Scientist: What surface of the target does this nanobody cover?

Colleague: Mainly parts of two helices and the neighbouring loops. The target is a phosphotyrosine protein phosphatase I domain-containing protein from unclassified Bdellovibrionales, or possibly one domain of it. All structures and binding effects here are computed, not measured.

Scientist: The target sequence is: MKGILFLCVENHARSQMAEGLARHFLGHQNDIYSAGSKPAKRVHPMATAVMAEIGIDISGQYPKSIDTIDLSKIQLIVTLCADEECPKIPSKIRHERWAISDPSYNAKEQTNEQIRKFRKIRDSLRQLVLNLRAADQVW

The starting nanobody is: EVQLQASGGGLVQAGGSLRLSCAASRSIAGSYLNGWYRQAPGKQRELVASIFRGGIILYPDSVKGRFAISRDNAENTVYLQMNSLKPEDTAVYYCNTEIDEYNEFWGQGTQVTVSS

Predicted complex (target, then binder):
């Protein structure tokens, strides 16, 4: 079982959706983790809602510090940062960068626009997760 | 601080309907979201309906078309209309209100039991 860790700064939106998608599509073949360098208090409720729309329940997921992750179990780290400084990671672990903008950045955004952004990012992450599954199958 | 009282649960036959109510101790107009969740024994709590600021409603696929969330600002009450109930809908149902993205409040649960 290969350990995959999804990282962003707050671990409340992008990396939580990536965790849910990866658990769903990469299933029992991989151990899936997410964490942040400055974890938020909870998963962003819009992330939970848009994931639920496609039948993926992340209500039981929670933000956590990268310091709580046993990196010896991790073979791939995926960082999701676009415009912010990514968490530092050990150079020995395989690393991929998925540049995804933080959908929660604009606090003044109308809810309908916020929902569109969360849906778009969810769908982008879904395709990126499916690409990982295809690449792993080349082995 | 917002106090929430969930009610309307009970025993119902499969195919039946129930309407849950979540009464708030003060105005919920303008809240970021109101939500309904459920938790079956031995399972994690899961979202079943959200109504966001501006009246935008999202449902998980498992209840879409069967459940309807609504909000009555004059009564400070959020409703969940549950139709075509299945035994799989058996759970304790909880409501929440989030005034903003950082302040959430939860009601006590109300039991829904759907017999086959």
């Amino acid at each position: 079982m290969k350990g995959i860790l999804f990282l962003c700064v707050e671990n409340h939106a992008r990396s939580q959706m990536a965790e849910g998608l990866a658990r769903h599509f990469l299933g029992h073949q991989n151990d899936i983790y997410s964490a942040g360098s400055k974890p938020a208090k909870r998963v962003h409720p819009m992330a939970t809602a848009v994931m639920a729309e496609i039948g993926i329940d992340i209500s039981g997921q929670y933000p956590k510090s990268i310091d709580t992750i046993d990196l010896s179990k991790i073979q791939l780290i995926v960082t999701l940062c676009a415009d912010e400084e990514c968490p530092k990671i050990p150079s020995k672990i395989r690393h991929e960068r998925w540049a995804i903008s933080d959908p929660s950045y604009n606090a003044k955004e109308q809810t309908n626009e916020q929902i569109r952004k969360f849906r778009k990012i969810r769908d982008s992450l879904r395709q990126l997760v499916l690409n990982l599954r295809a690449a792993d199958q080349v082995w | 601080e917002v106090q929430l009282q969930a009610s309307g649960g009970g025993l119902v036959q499969a195919g039946g309907s129930l309407r849950l109510s979540c009464a708030a101790s003060r105005s919920i107009a303008g809240s970021y979201l109101n939500g309904w969740y459920r938790q079956a024994p031995g399972k994690q709590r899961e979202l079943v309906a959200s109504i966001f600021r501006g009246g935008i409603i999202l449902y998980p696929d498992s209840v879409k078309g069967r459940f309807a969330i609504s909000r009555d600002n004059a009564e400070n009450t959020v409703y969940l209309q549950m139709n075509s109930l299945k035994p799989e809908d058996t759970a304790v149902y909880y409501c929440n209100t989030e005034i903003d993205e950082y302040n959430e409040f939860w009601g006590q649960g109300t039991q829904v039991t759907v017999s086959s």

What does Phe52Thr do in the binder's CDR2 loop?

Colleague: It gives a large predicted loss. The binder's Phe52 rests against Met46, Ala49 and Thr111 of the target, spanning both helices. With threonine, the nanobody has no reliably predicted placement. A small polar side chain probably cannot cover the surface that the ring does.

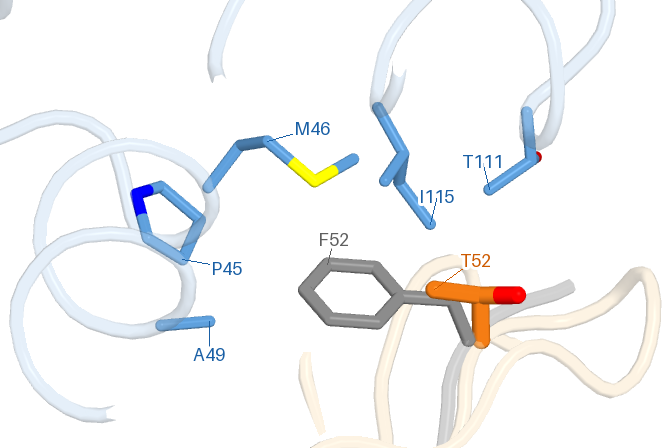
Phe52Thr laid onto the starting pose near target Met46, Ala49 and Thr111, with the old side chain gray, the new one orange and target residues blue. These views use one predicted model apiece and draw its polar contacts as dashes; some don't hold up in repeat predictions, and the text doesn't count them.

Scientist: And Ser50Ala, also in CDR2?

Colleague: It ranks about level with the reference, meaning the best design so far, so we keep the starting sequence. Ser50 only grazes target Ala49, and alanine makes no consistent contact. A backbone hydrogen bond between binder Asp61 and target Ala52 also disappears. Neither that bond nor the serine hydroxyl seems essential.

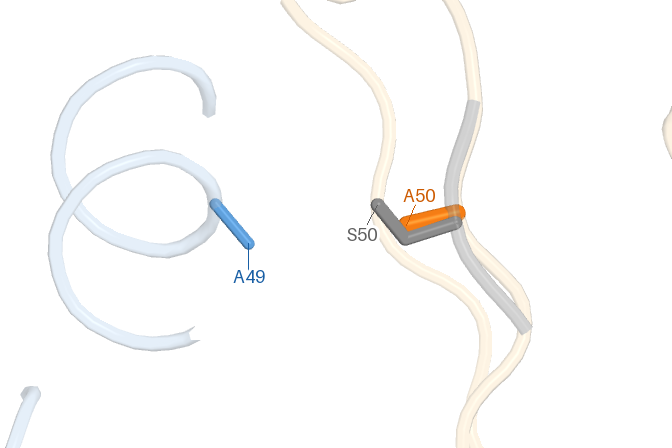
The binder's Ser50Ala edit beside target Ala49.

Scientist: What about Leu33Met in CDR1?

Colleague: That mutant ranks better and becomes the reference. Both side chains lie against target Pro45, and the backbone bond from binder Asp61 is lost here too, so the contacts don't explain the gain. Perhaps flexible, unbranched methionine fits the proline ring more comfortably.

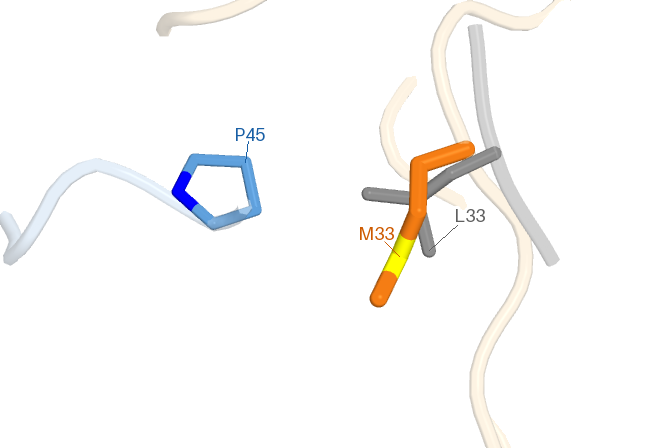
The binder's Leu33Met edit beside target Pro45.

Scientist: How does Ile56Gln fare in CDR2?

Colleague: It is expected to be a stronger binder, and it is carried forward. Isoleucine touches target Thr111, Asn112 and Ile115. Glutamine keeps those contacts and adds a hydrogen bond to Thr111, suggesting that an amide suits this partly polar patch.

The surroundings shift as well. Binder Tyr32 now meets target Thr111, and the backbone bond to that threonine passes from binder Arg53 to Gly54. The backbone bond to target Ser59 passes from binder Leu47 to Arg45, and binder Glu46 is no longer near the like charge of target Asp57. These may contribute.

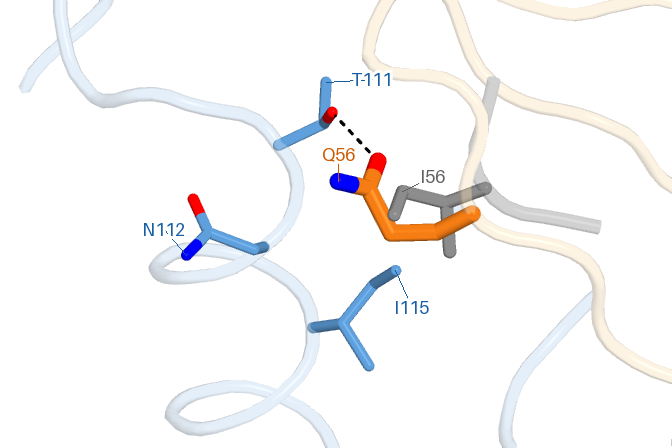
Ile56Gln with target Thr111, Asn112 and Ile115.

Scientist: What happens with Ser50Asn?

Colleague: It scores far below the reference. Where serine just brushes target Ala49, asparagine leaves the complex without a trustworthy pose. Since alanine is tolerated, the likely trouble is lack of room.

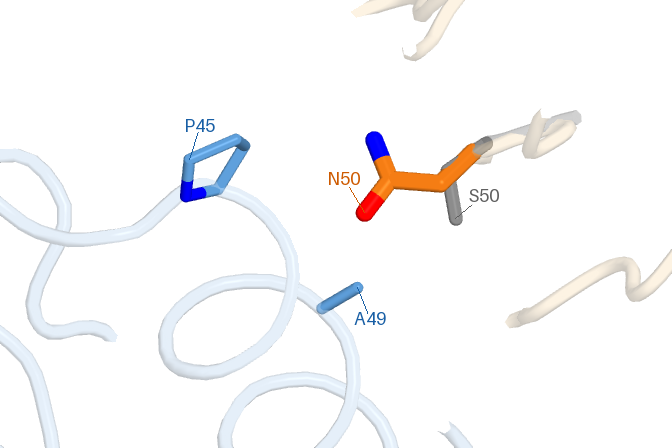
Ser50Asn laid onto the reference pose, with target Pro45 and Ala49.

Scientist: And Gln56Leu?

Colleague: It ranks far worse, so glutamine stays. Leucine still reaches target Ile115 but gives up Asn112 and Thr111, hydrogen bond included. The backbone bond to Thr111 returns from binder Gly54 to Arg53, and binder Glu101 gains a hydrogen bond to target Gln114, evidently without compensating. Isoleucine touches the residues that leucine misses, so shape probably matters alongside polarity.

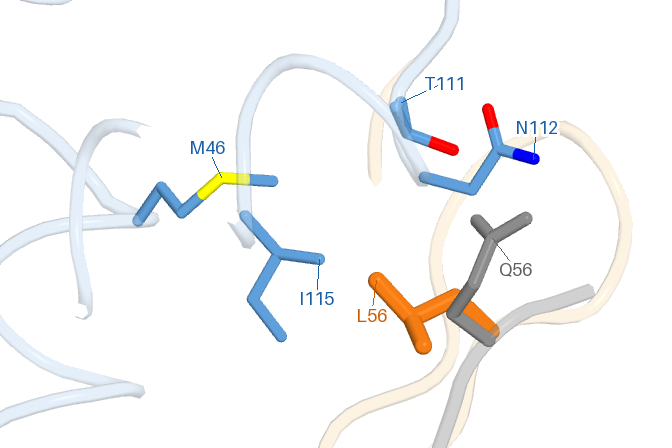
Gln56Leu with target Met46, Thr111, Asn112 and Ile115.

Scientist: What does Tyr102Leu do in CDR3?

Colleague: It brings a large predicted loss and is dropped. Tyrosine lightly touches target Lys41 and Arg42, while leucine skims only Arg42. Binder Tyr32 also loses contact with target Thr111. These changes seem small for such a loss. Possibly a purely hydrophobic side chain sits poorly beside this charged loop.

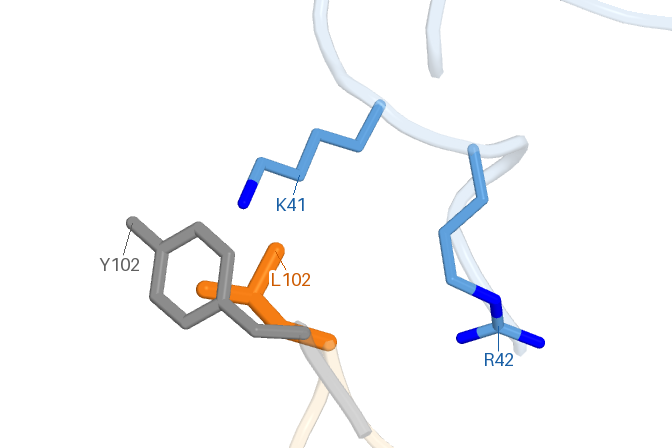
Tyr102Leu near target Lys41 and Arg42.

Scientist: How about Leu58Trp in CDR2?

Colleague: That mutant is expected to be a much weaker binder. Leu58 nestles against target Ala49, Val50 and Glu53 along a helix, whereas tryptophan yields no dependable binding arrangement. Its indole ring is probably too bulky for the space.

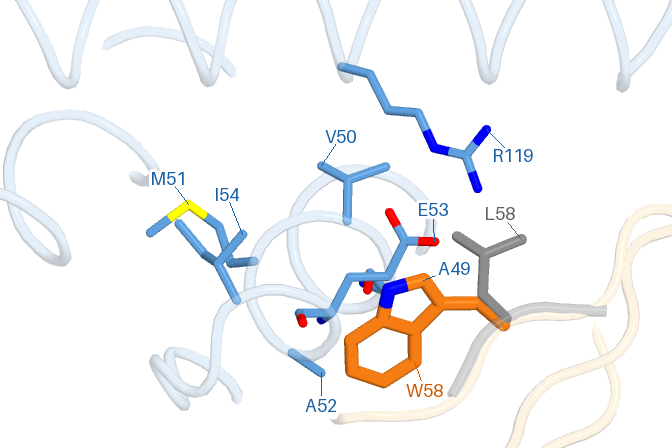
Leu58Trp laid onto the reference pose, near target Ala49, Val50, Glu53 and Arg119.

Scientist: And Ser50Leu?

Colleague: It ranks far worse. Serine's glancing contact with target Ala49 gives way to a complex that cannot be placed with confidence. Polar asparagine and nonpolar leucine both fare badly while alanine is neutral, which points to size as the constraint.

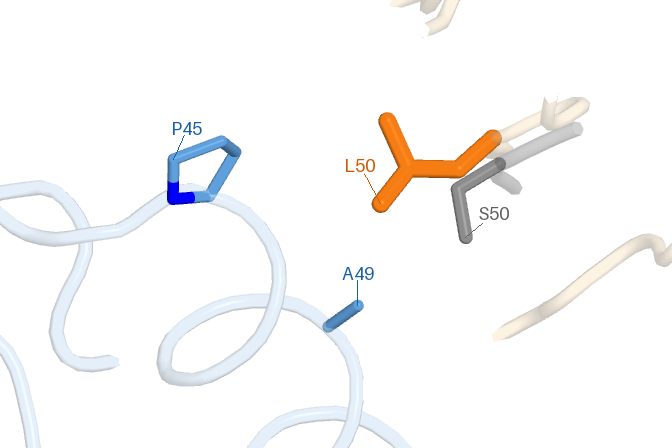
Ser50Leu with target Pro45 and Ala49.

Scientist: What comes of Tyr102Gln?

Colleague: A predicted gain, making this the new reference. Like leucine, glutamine loses tyrosine's light touch on target Lys41 and only brushes Arg42, so its direct contacts don't explain the opposite outcome. One plausible reading is that this position prefers a polar group, which tyrosine and glutamine have and leucine lacks. The aromatic ring appears dispensable.

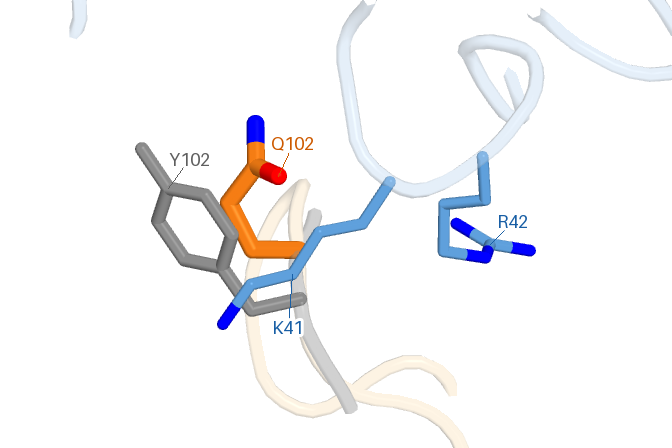
Tyr102Gln near target Lys41 and Arg42.

Scientist: What about Phe52Ile?

Colleague: It scores far below the reference. Phenylalanine covers target Met46, Ala49 and Thr111, but with isoleucine the placement becomes uncertain. Being hydrophobic is apparently not enough, and the ring's reach or flat face may be what counts.

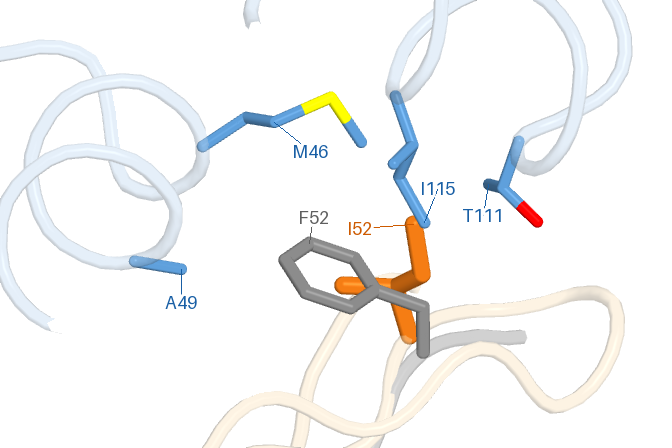
Phe52Ile laid onto the reference pose, with target Met46, Ala49, Thr111 and Ile115.

Scientist: How does Tyr32Trp/Glu98Asp fare, changing CDR1 and CDR3 together?

Colleague: It scores above the reference, and both edits are kept. Tyr32 lies against target His44, Pro45, Thr111 and Gln114. Tryptophan lies against His44, Pro45 and Met46 and, like tyrosine, hydrogen-bonds to Gln114. It offers a broader ring while still carrying a hydrogen-bond donor. At binder position 98, the shorter aspartate preserves the salt bridge to target Arg42 but no longer touches Pro45.

Elsewhere, binder Asp61 regains its backbone bond to target Ala52, and binder Glu101 gains a hydrogen bond to target Gln114 while losing its packing against His44. Because the edits arrive together, neither can be given the credit.

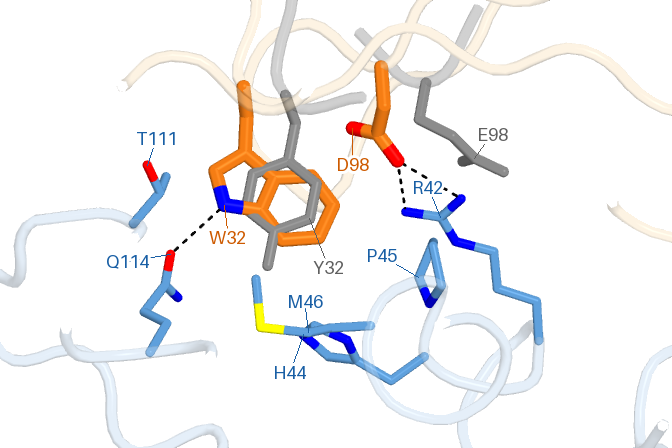
Tyr32Trp/Glu98Asp with target Arg42, His44, Pro45, Met46, Thr111 and Gln114.

Scientist: What does Leu58Trp do on this reference?

Colleague: Again there is a large predicted loss. Leucine's fit against target Ala49, Val50 and Glu53 is replaced by no credible pose. The intervening edits apparently make no room for tryptophan.

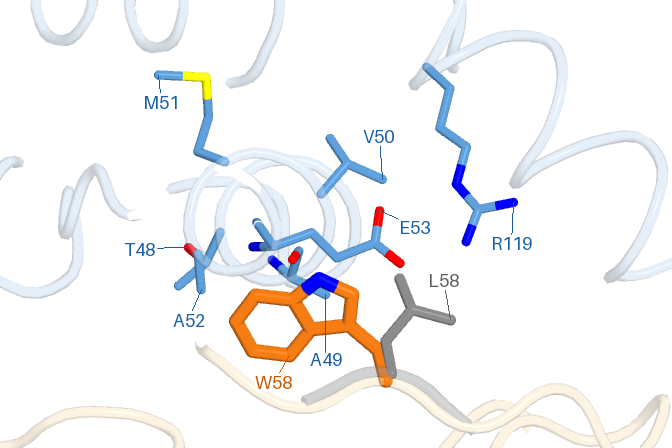
Leu58Trp laid onto the updated reference pose, near target Ala49, Val50, Glu53 and Arg119.

Scientist: And Leu58Arg?

Colleague: It ranks far worse, and leucine stays. Arginine could in principle pair with target Glu53, but no reliable arrangement emerges. Leucine also covers the target's nonpolar Ala49 and Val50, where a long, charged side chain is probably a poor match.

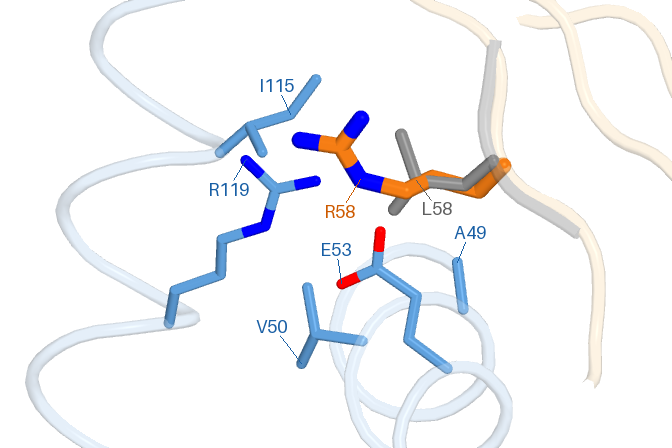
Leu58Arg laid onto the reference pose, with target Ala49, Val50, Glu53, Ile115 and Arg119.

Scientist: What happens with Phe52Val?

Colleague: It is expected to be a much weaker binder. In this reference the ring touches target Met46, Ala49, Thr111 and Ile115, and valine leaves the pose unresolved. Threonine, isoleucine and valine are all shorter and branch near the backbone, so they may share an inability to bridge the helices.

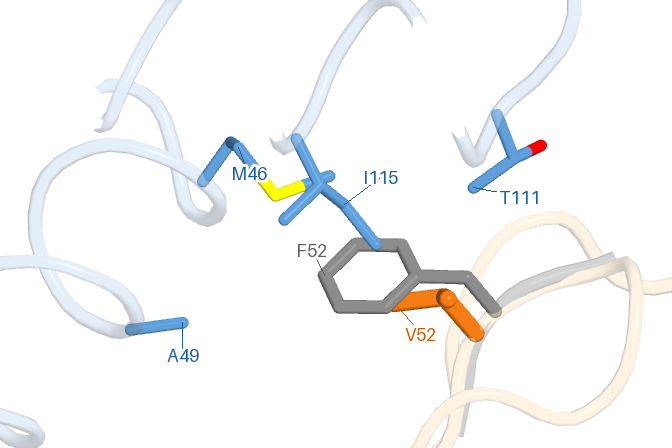
Phe52Val with target Met46, Ala49, Thr111 and Ile115.

Scientist: Which design is best overall?

Colleague: The one carrying Tyr32Trp/Leu33Met/Ile56Gln/Glu98Asp/Tyr102Gln. It ranks far better than the start, and its interface is predicted with confidence.

Its sequence is: EVQLQASGGGLVQAGGSLRLSCAASRSIAGSWMNGWYRQAPGKQRELVASIFRGGQILYPDSVKGRFAISRDNAENTVYLQMNSLKPEDTAVYYCNTDIDEQNEFWGQGTQVTVSS

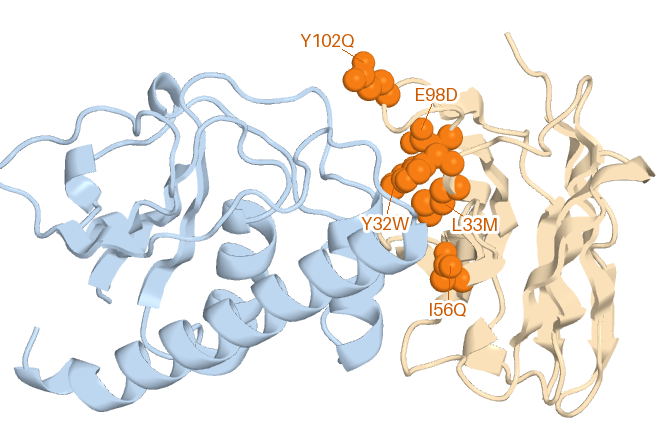
The whole final complex, with the target pale blue, the binder pale orange and the side chains that differ from the start as orange spheres.

Scientist: So what does this target want from a binder?

Colleague: The predictions favor a closely fitted hydrophobic centre with polar edges. In the centre, binder Phe52 spans the helices at target Met46, Ala49, Thr111 and Ile115, and binder Leu58 fits against target Ala49, Val50 and Glu53. Binder Met33 and Trp32 cover target Pro45, though the tryptophan is supported only in combination with Asp98.

At the edges, they favor glutamine at binder position 56, where it both packs and hydrogen-bonds to target Thr111, and an acidic, polar CDR3. There, binder Asp98 and Glu104 form salt bridges with target Arg42, binder Glu101 hydrogen-bonds to target Arg42, His44 and Gln114, and glutamine is preferred at 102. The binder's framework also makes contact, including through Leu47, Pro60 and Asp61, although no edit tests those residues.

The predictions argue against smaller branched residues at binder position 52, bulky or positively charged ones at 58, and leucine at 56 or 102. They also favor keeping position 50 as small as serine or alanine: even a residue that hardly touches the target may have no room to grow.